Mutational analysis of an antibody Fv designed against Falsibacillus GTP cyclohydrolase

The starting design is an antibody Fv modelled against a Falsibacillus GTP cyclohydrolase sequence, possibly a single domain of the protein. It lies along a helical face and reaches onto neighbouring strands and loops. Every structure and binding verdict here comes from computation rather than experiment.

Target sequence: MLIVDLDFKHPNQEMEQIHEQHLKFLKKYYENKTFMTSGPKLSANGGIIVAGNISRARLEEILKEDPYYQNGFMEFRIIEFSSTLVSSDIGVFFQEEIV

Starting Fv: VH: DVQLQESGPSLVKPSQTLSLTCSVTGDSMSFGIWSWIRKFPGNRLEYMGYVVGSGYTRYNPSLKSRISITRDTSKNQYYLDLNSVTTEDTATYYCANMWDLYWGQGTLVTVSA VL: DIVLTQSPATLSVTPGNSVSLSCRASQSIMFYFHWYQQKSHESPRLLIKYSSVRASGIPSRFRGRGRGTRFRLSINSVETEDFGMYFCQQQALHPWTFGGGTKLEIK

In silico complex, binder last:
Amino acid sequence: MLIVDLDFKHPNQEMEQIHEQHLKFLKKYYENKTFMTSGPKLSANGGIIVAGNISRARLEEILKEDPYYQNGFMEFRIIEFSSTLVSSDIGVFFQEEIV
Amino acid sequence: DVQLQESGPSLVKPSQTLSLTCSVTGDSMSFGIWSWIRKFPGNRLEYMGYVVGSGYTRYNPSLKSRISITRDTSKNQYYLDLNSVTTEDTATYYCANMWDLYWGQGTLVTVSA
Amino acid sequence: DIVLTQSPATLSVTPGNSVSLSCRASQSIMFYFHWYQQKSHESPRLLIKYSSVRASGIPSRFRGRGRGTRFRLSINSVETEDFGMYFCQQQALHPWTFGGGTKLEIK
Repeated sequence: MLIVDLDFKHPNQEMEQIHEQHLKFLKKYYENKTFMTSGPKLSANGGIIVAGNISRARLEEILKEDPYYQNGFMEFRIIEFSSTLVSSDIGVFFQEEIV
Repeated sequence: DVQLQESGPSLVKPSQTLSLTCSVTGDSMSFGIWSWIRKFPGNRLEYMGYVVGSGYTRYNPSLKSRISITRDTSKNQYYLDLNSVTTEDTATYYCANMWDLYWGQGTLVTVSA
Repeated sequence: DIVLTQSPATLSVTPGNSVSLSCRASQSIMFYFHWYQQKSHESPRLLIKYSSVRASGIPSRFRGRGRGTRFRLSINSVETEDFGMYFCQQQALHPWTFGGGTKLEIK
């Protein structure tokens, strides 16, 4: 399991103008099931992405496709962990295919 | 040219289940935040909840015991079921895609004995 | 829940004058914030998305500003078609919420 901690840099109206391009980037990687969930951080400027079934190195390459990263509005760090326990309610996210 | 169209009964009796359909044309439901929102008399808006293309749902906690939102991607439709309605559930009900921020036309549902 | 407080509740204006509508969030929502216009018997019309981005087809006399907890919608030179209800919405923290509305009416 990989957790991406996104921090927004120099937030301004230019960032708001490209937000829809950022959403198109997210859509691409939800549709191919790379991203499991994402959303804004509640206490700071930024977001969280949870990804699975992907190497750390490949995820780093993907995150550099984000228009926020390419325009200097974002940096990220990746937290990798091994899932030991999984709730029965979220077991579907640990399958090859989500229906 | 995306359209969201609500359909269902305009009158429901108290204690019954309010059931609505949203038909989506011009966009695939395989991705998006397919939402139900209602507007009460007096202009108060309430976000009810959503279903995404994968079937994951999220509901307003104020409705959690009564609400169910489901979808049928083969028909390109999603649905609202609101159980045990009272006259306080009288509202105009809207479907909306909150990823792309577009709304349906709305349908007035009156709950009356 | 995040409470959005819109002010004023009613705003009377002579066409041609400029106005500003306010919306305050009970906690920071960054720019995950939208403005809608709703006229009688119509669905809400998206005016401004993500605090400052005009939706497609919205005249440039509509301008949004704000970030964090304080947001404004400005309408330069109000036209007769602009009268109606205005709602703000946050999309930062579930459940997503709306403000109570501002009625823009002819003076």

Numbering is sequential along each chain. H: and L: mark the binder's heavy and light chains, and residues without a prefix belong to the target.

The light chain supplies most of the contacts. L:F31, L:Y50 and L:V53 cover the helical stretch from M15 to H19, and L:S52 meets Q13. Two framework residues form salt bridges, L:K49 with E20 and L:R67 with E16. Beside the helix, L:M30 touches F8 and N45, L:Y32 touches P40, and L:L93 touches L42. From the heavy chain, H:W99 rests on L23 and L26, and H:F31 on K27 and Y30. Each candidate is built from and compared with the running best, initially this design.

(1) Here is what H:F31Y does to this binder: it sharply lowers predicted affinity. The original phenylalanine, in CDR-H1, lies against target K27 and Y30, whereas the tyrosine variant has no reliable pose. The only addition is a hydroxyl, so the site may tolerate little polarity or extra length at the ring's tip. The starting design is retained.

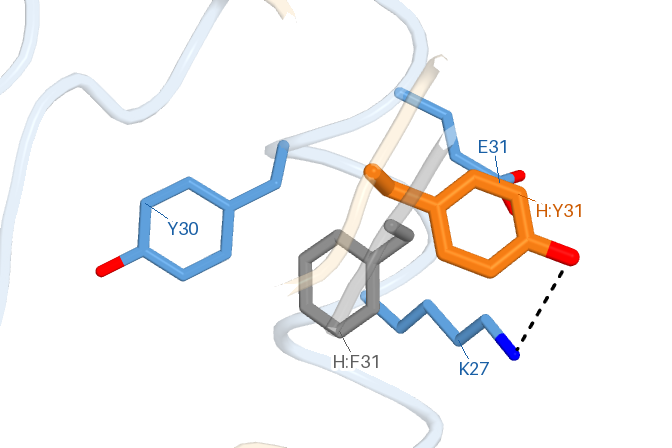
H:F31Y near target K27, Y30 and E31, with the old side chain in gray, the new one in orange and target residues in blue. The close-ups each come from a single predicted structure, whose polar contacts are dashed; only those that persist from model to model count as bonds in the text.

(2) For the H:F31R candidate, the predicted verdict is a severely impaired binder. The ring that meets K27 and Y30 gives way to a flexible, positively charged side chain, and the complex cannot be modelled with confidence. Loss of a flat nonpolar surface is a plausible cause, perhaps compounded by the nearby charge of K27. The mutation is dropped.

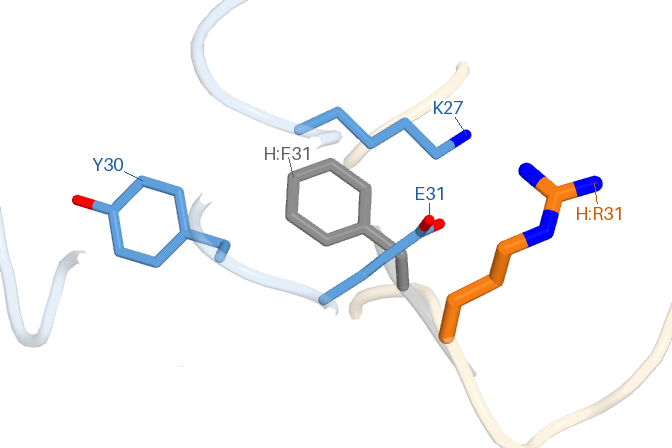
H:F31R beside target K27, Y30 and E31.

(3) All told, the L:H94F candidate is predicted to bind the target about as strongly as the running best. Neither histidine nor phenylalanine makes a persistent target contact from this CDR-L3 position, which probably explains the indifference. Histidine stays.

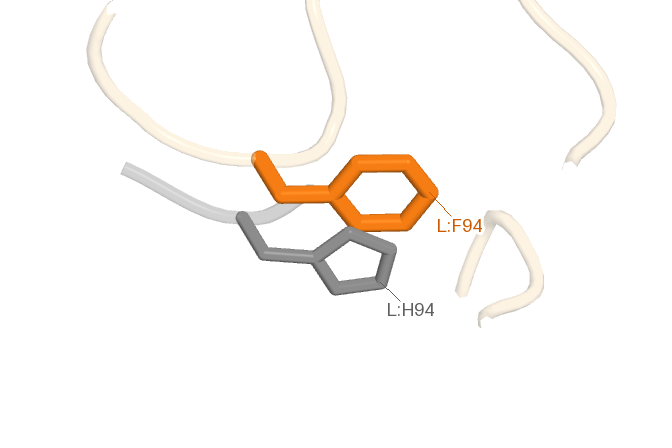
L:H94F, with no target residue close enough to be drawn.

(4) The effect of L:F31L is a steep fall in predicted affinity. This CDR-L1 phenylalanine sits on the helix at M15, E16 and H19, and with leucine no dependable pose emerges. Because leucine is also hydrophobic, the result suggests that the size and flatness of the ring matter. Phenylalanine is kept.

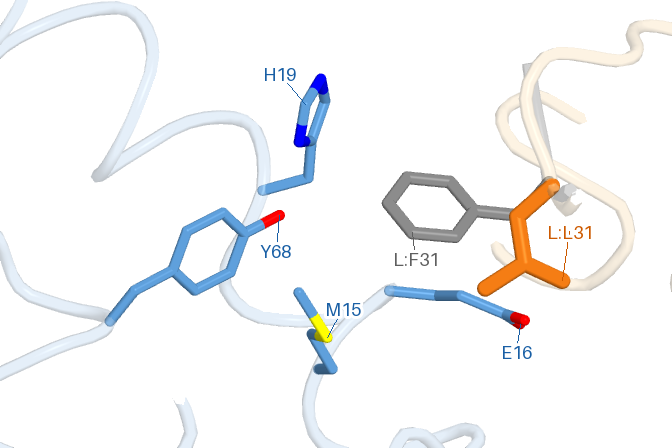
L:F31L laid onto the earlier design's pose, with target M15, E16, H19 and Y68.

(5) For L:F31M/Y32S/Y50K/L93E, the computed verdict is a greatly impaired binder. The original residues span both the helix (L:F31 on M15, E16 and H19, and L:Y50 on H19) and the adjoining strand and loop (L:Y32 on P40, L:L93 on L42). The candidate gives up three rings, adds two charges and has no trustworthy pose. The loss cannot be assigned to any one mutation from this result, and none is carried forward.

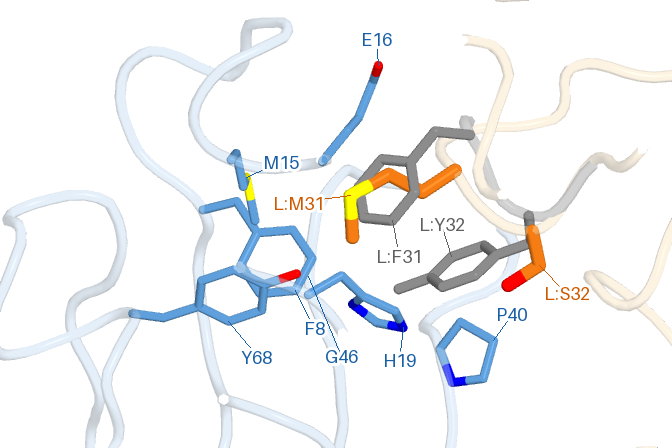
L:F31M/Y32S in the variant laid onto the earlier design's pose, with target F8, M15, E16, H19 and P40.

(6) Overall, the L:L93E candidate is expected to bind far more weakly. A leucine-to-leucine contact between CDR-L3 and target L42 is given up, and the binder's placement becomes uncertain. A carboxylate is probably costly to shield from water against this nonpolar side chain. The mutation is thus damaging even without the other three of candidate 5, and it is discarded.

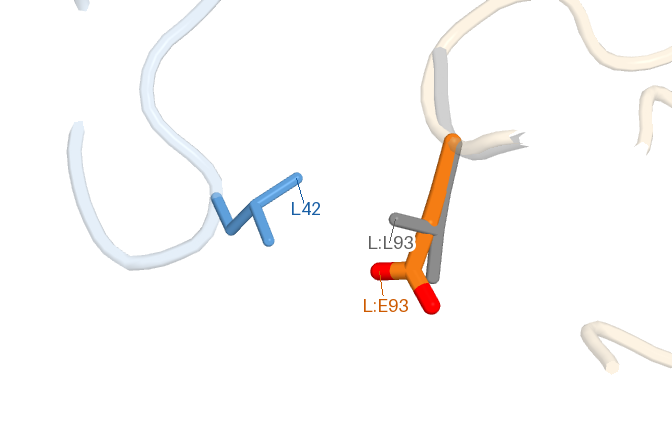
L:L93E laid onto the earlier design's pose, beside target L42.

(7) On its own, L:F31S greatly lowers predicted affinity. Serine is small and polar, with little surface to offer M15, E16 and H19, and the model settles on no clear pose. Together with the leucine result, this points to a need for a broad ring against the helix. The starting design remains the running best.

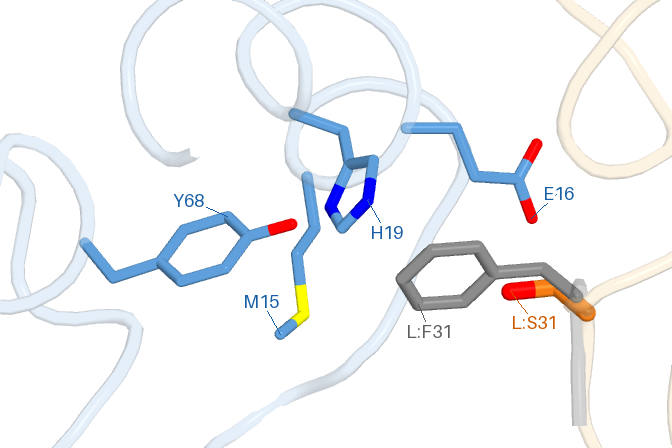
L:F31S laid onto the earlier design's pose, with target M15, E16, H19 and Y68.

(8) The predicted verdict on L:M30F is an improved binder. Methionine at this CDR-L1 position touches F8 and N45, while phenylalanine keeps F8 and exchanges N45 for P11 and M15. L:R67 also gains a hydrogen bond to the P11 backbone. A rigid ring seems well suited to this nonpolar cluster, where strand, loop and helix meet. The candidate becomes the running best.

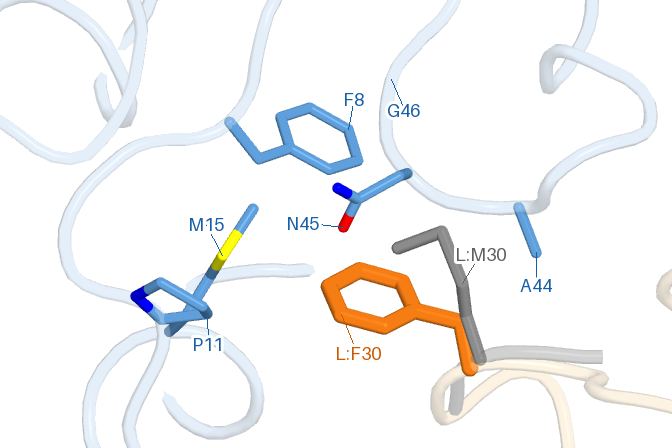
L:M30F among target F8, P11, M15 and N45.

(9) On balance, the L:Y32R candidate is modelled as binding more weakly. Arginine, like tyrosine, reaches P40 from CDR-L1, but contacts elsewhere suffer. L:K49 no longer packs against E20, and L:R67 loses both its packing and its backbone hydrogen bond with P11. A charged, flexible side chain may seat the light chain less well than a ring does. Tyrosine is retained.

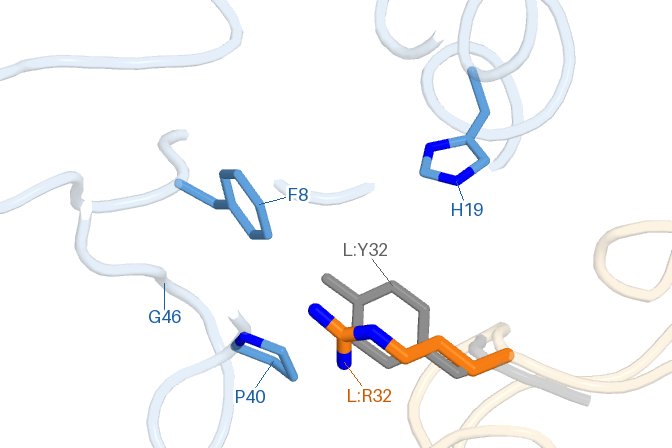
L:Y32R near target F8, H19, P40 and G46.

(10) Introducing H:F31N lowers predicted affinity. Asparagine keeps the contact with K27 and forms a hydrogen bond to target E31, but it loses Y30, and the bond from L:R67 to the P11 backbone also disappears. The new polar interaction apparently does not repay the loss of aromatic packing. The running best is unchanged.

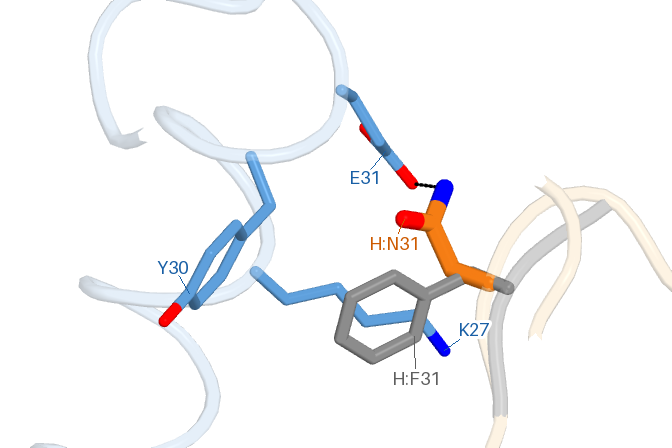
H:F31N with target K27, Y30 and E31.

(11) For L:L93F, the computed verdict is a better binder. In the running best, leucine only grazes L42, whereas phenylalanine lies across P40, K41, L42 and A44. L:Y32 additionally comes into contact with H19. This largely nonpolar stretch appears to reward a wider hydrophobic surface, consistent with its poor tolerance of glutamate. The mutation joins L:M30F in the running best.

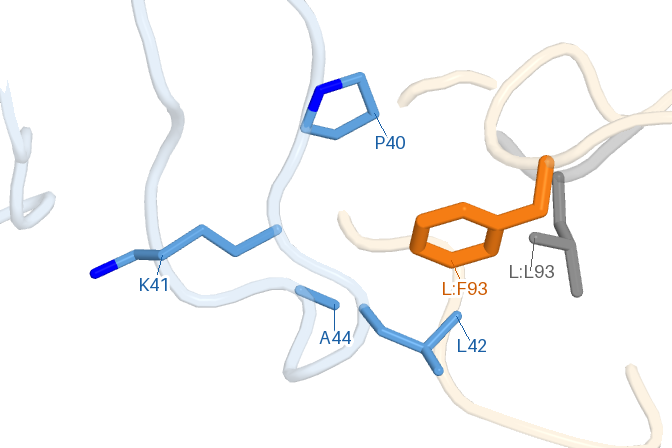
L:L93F against target P40, K41, L42 and A44.

(12) All told, the H:F31T candidate is predicted to bind much more weakly. Threonine touches K27 and E31 but, unlike phenylalanine, misses Y30. All four replacements tried here add polarity and fare worse, suggesting a preference for a plain nonpolar ring. The contacts do not explain why the penalty is so large for threonine. Phenylalanine stays.

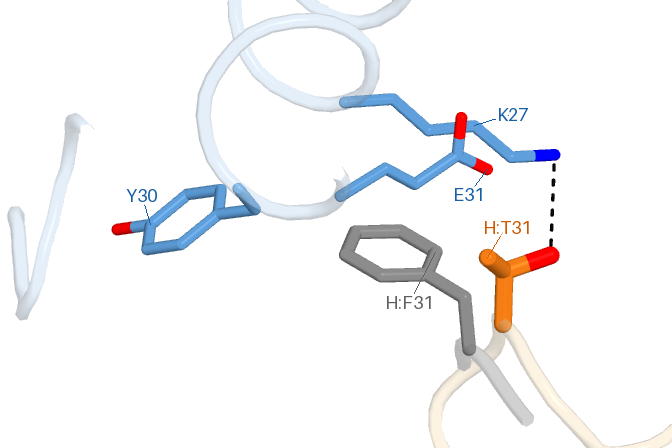
H:F31T next to target K27, Y30 and E31.

(13) The consequence of L:A92G is lower predicted affinity. Alanine and glycine both make only marginal contact with P40, but with glycine the contact between L:Y32 and H19 is lost. The effect is probably indirect, since removing the methyl group may loosen CDR-L3 and its support for neighbouring side chains. Alanine is kept.

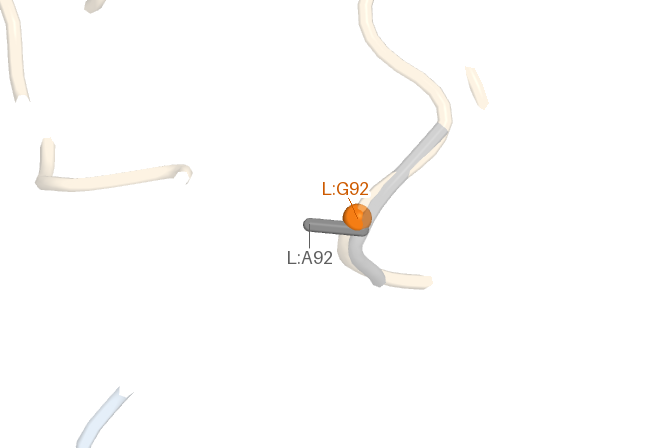
L:A92G, with no target residue near enough to be shown.

(14) For L:Y50Q, the predicted verdict is a heavily impaired binder. In the running best, this CDR-L2 tyrosine covers H19 and E20. The candidate adopts a different pose, in which glutamine touches and hydrogen-bonds to target N32. That bond belongs to a displaced complex, and the shift suggests that the tyrosine helps hold the Fv in register on the helix. The mutation is not adopted.

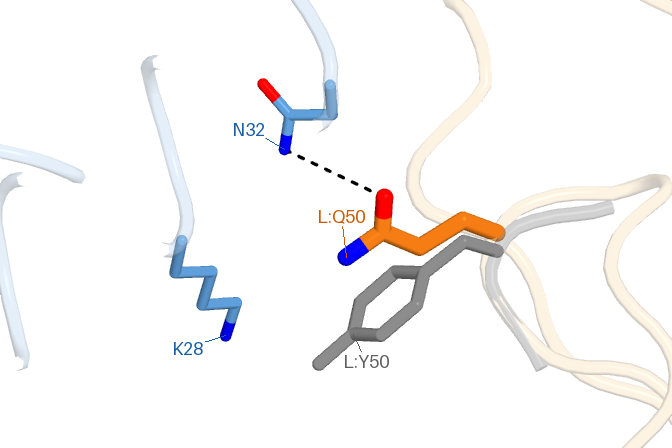
L:Y50Q with target K28 and N32, the old binder laid onto the new pose.

(15) Taken together, H:W99Y/L:Y32W/L:R54L/L:W96F is predicted to bind the target more strongly. In CDR-H3, H:Y99 keeps the tryptophan's contact with L23, gives up L26 and adds a hydrogen bond to the L23 backbone. L:W32 keeps P40 and trades H19 for F8 and A44, plausibly because its larger ring suits that nonpolar patch. L:R54L (CDR-L2) and L:W96F (CDR-L3) involve no lasting target contact before or after. No candidate isolates any of the four, so the gain belongs to the set, which is carried forward whole.

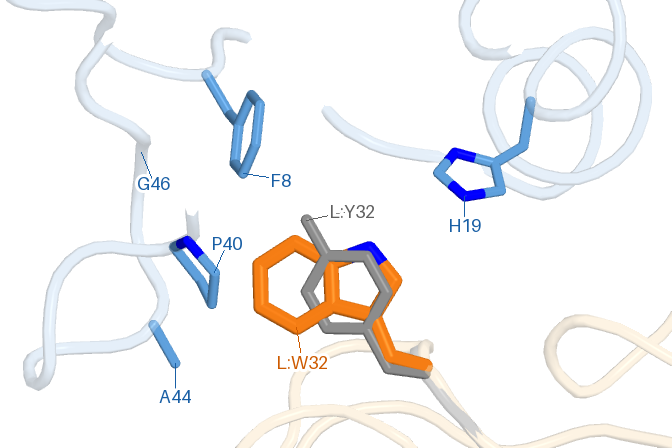
L:Y32W among target F8, H19, P40, A44 and G46.

Candidate 15 is the best design overall, with a confidently modelled interface and predicted binding far stronger than at the start. It carries H:W99Y and L:M30F/Y32W/R54L/L93F/W96F.

Final Fv: VH: DVQLQESGPSLVKPSQTLSLTCSVTGDSMSFGIWSWIRKFPGNRLEYMGYVVGSGYTRYNPSLKSRISITRDTSKNQYYLDLNSVTTEDTATYYCANMYDLYWGQGTLVTVSA VL: DIVLTQSPATLSVTPGNSVSLSCRASQSIFFWFHWYQQKSHESPRLLIKYSSVLASGIPSRFRGRGRGTRFRLSINSVETEDFGMYFCQQQAFHPFTFGGGTKLEIK

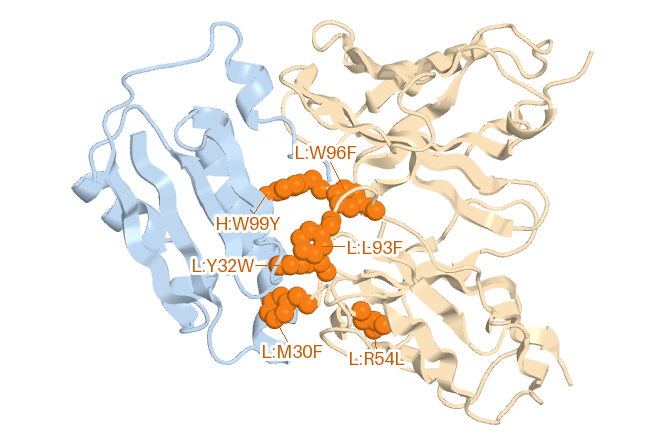
The whole final complex, with the target in pale blue, the binder in pale orange and side chains that differ from the start as orange spheres.

For this target, the predictions favor aromatic side chains over two adjoining surfaces. The helical face takes phenylalanine at L:31 against M15, E16 and H19, tyrosine at L:50 against H19 and E20, and phenylalanine at H:31 against K27 and Y30. The strands and loops take phenylalanine at L:30 against F8 and P11, with M15 alongside, and at L:93 against P40, K41, L42 and A44. Tryptophan at L:32 and tyrosine at H:99 belong to the best design, although their separate contributions are unknown. The salt bridges from L:K49 to E20 and L:R67 to E16 are present in both the starting and final models, but neither is tested by mutation.

The predictions disfavor smaller or more polar replacements for the three rings on the helical face, even when a new hydrogen bond forms or the change is only a hydroxyl at H:31. They also disfavor arginine at L:32, glutamate at L:93 and glycine at L:92. Added hydrophobic surface is favored where it reaches nonpolar target residues, as at L:30 and L:93, and makes little predicted difference where it does not, as at L:94.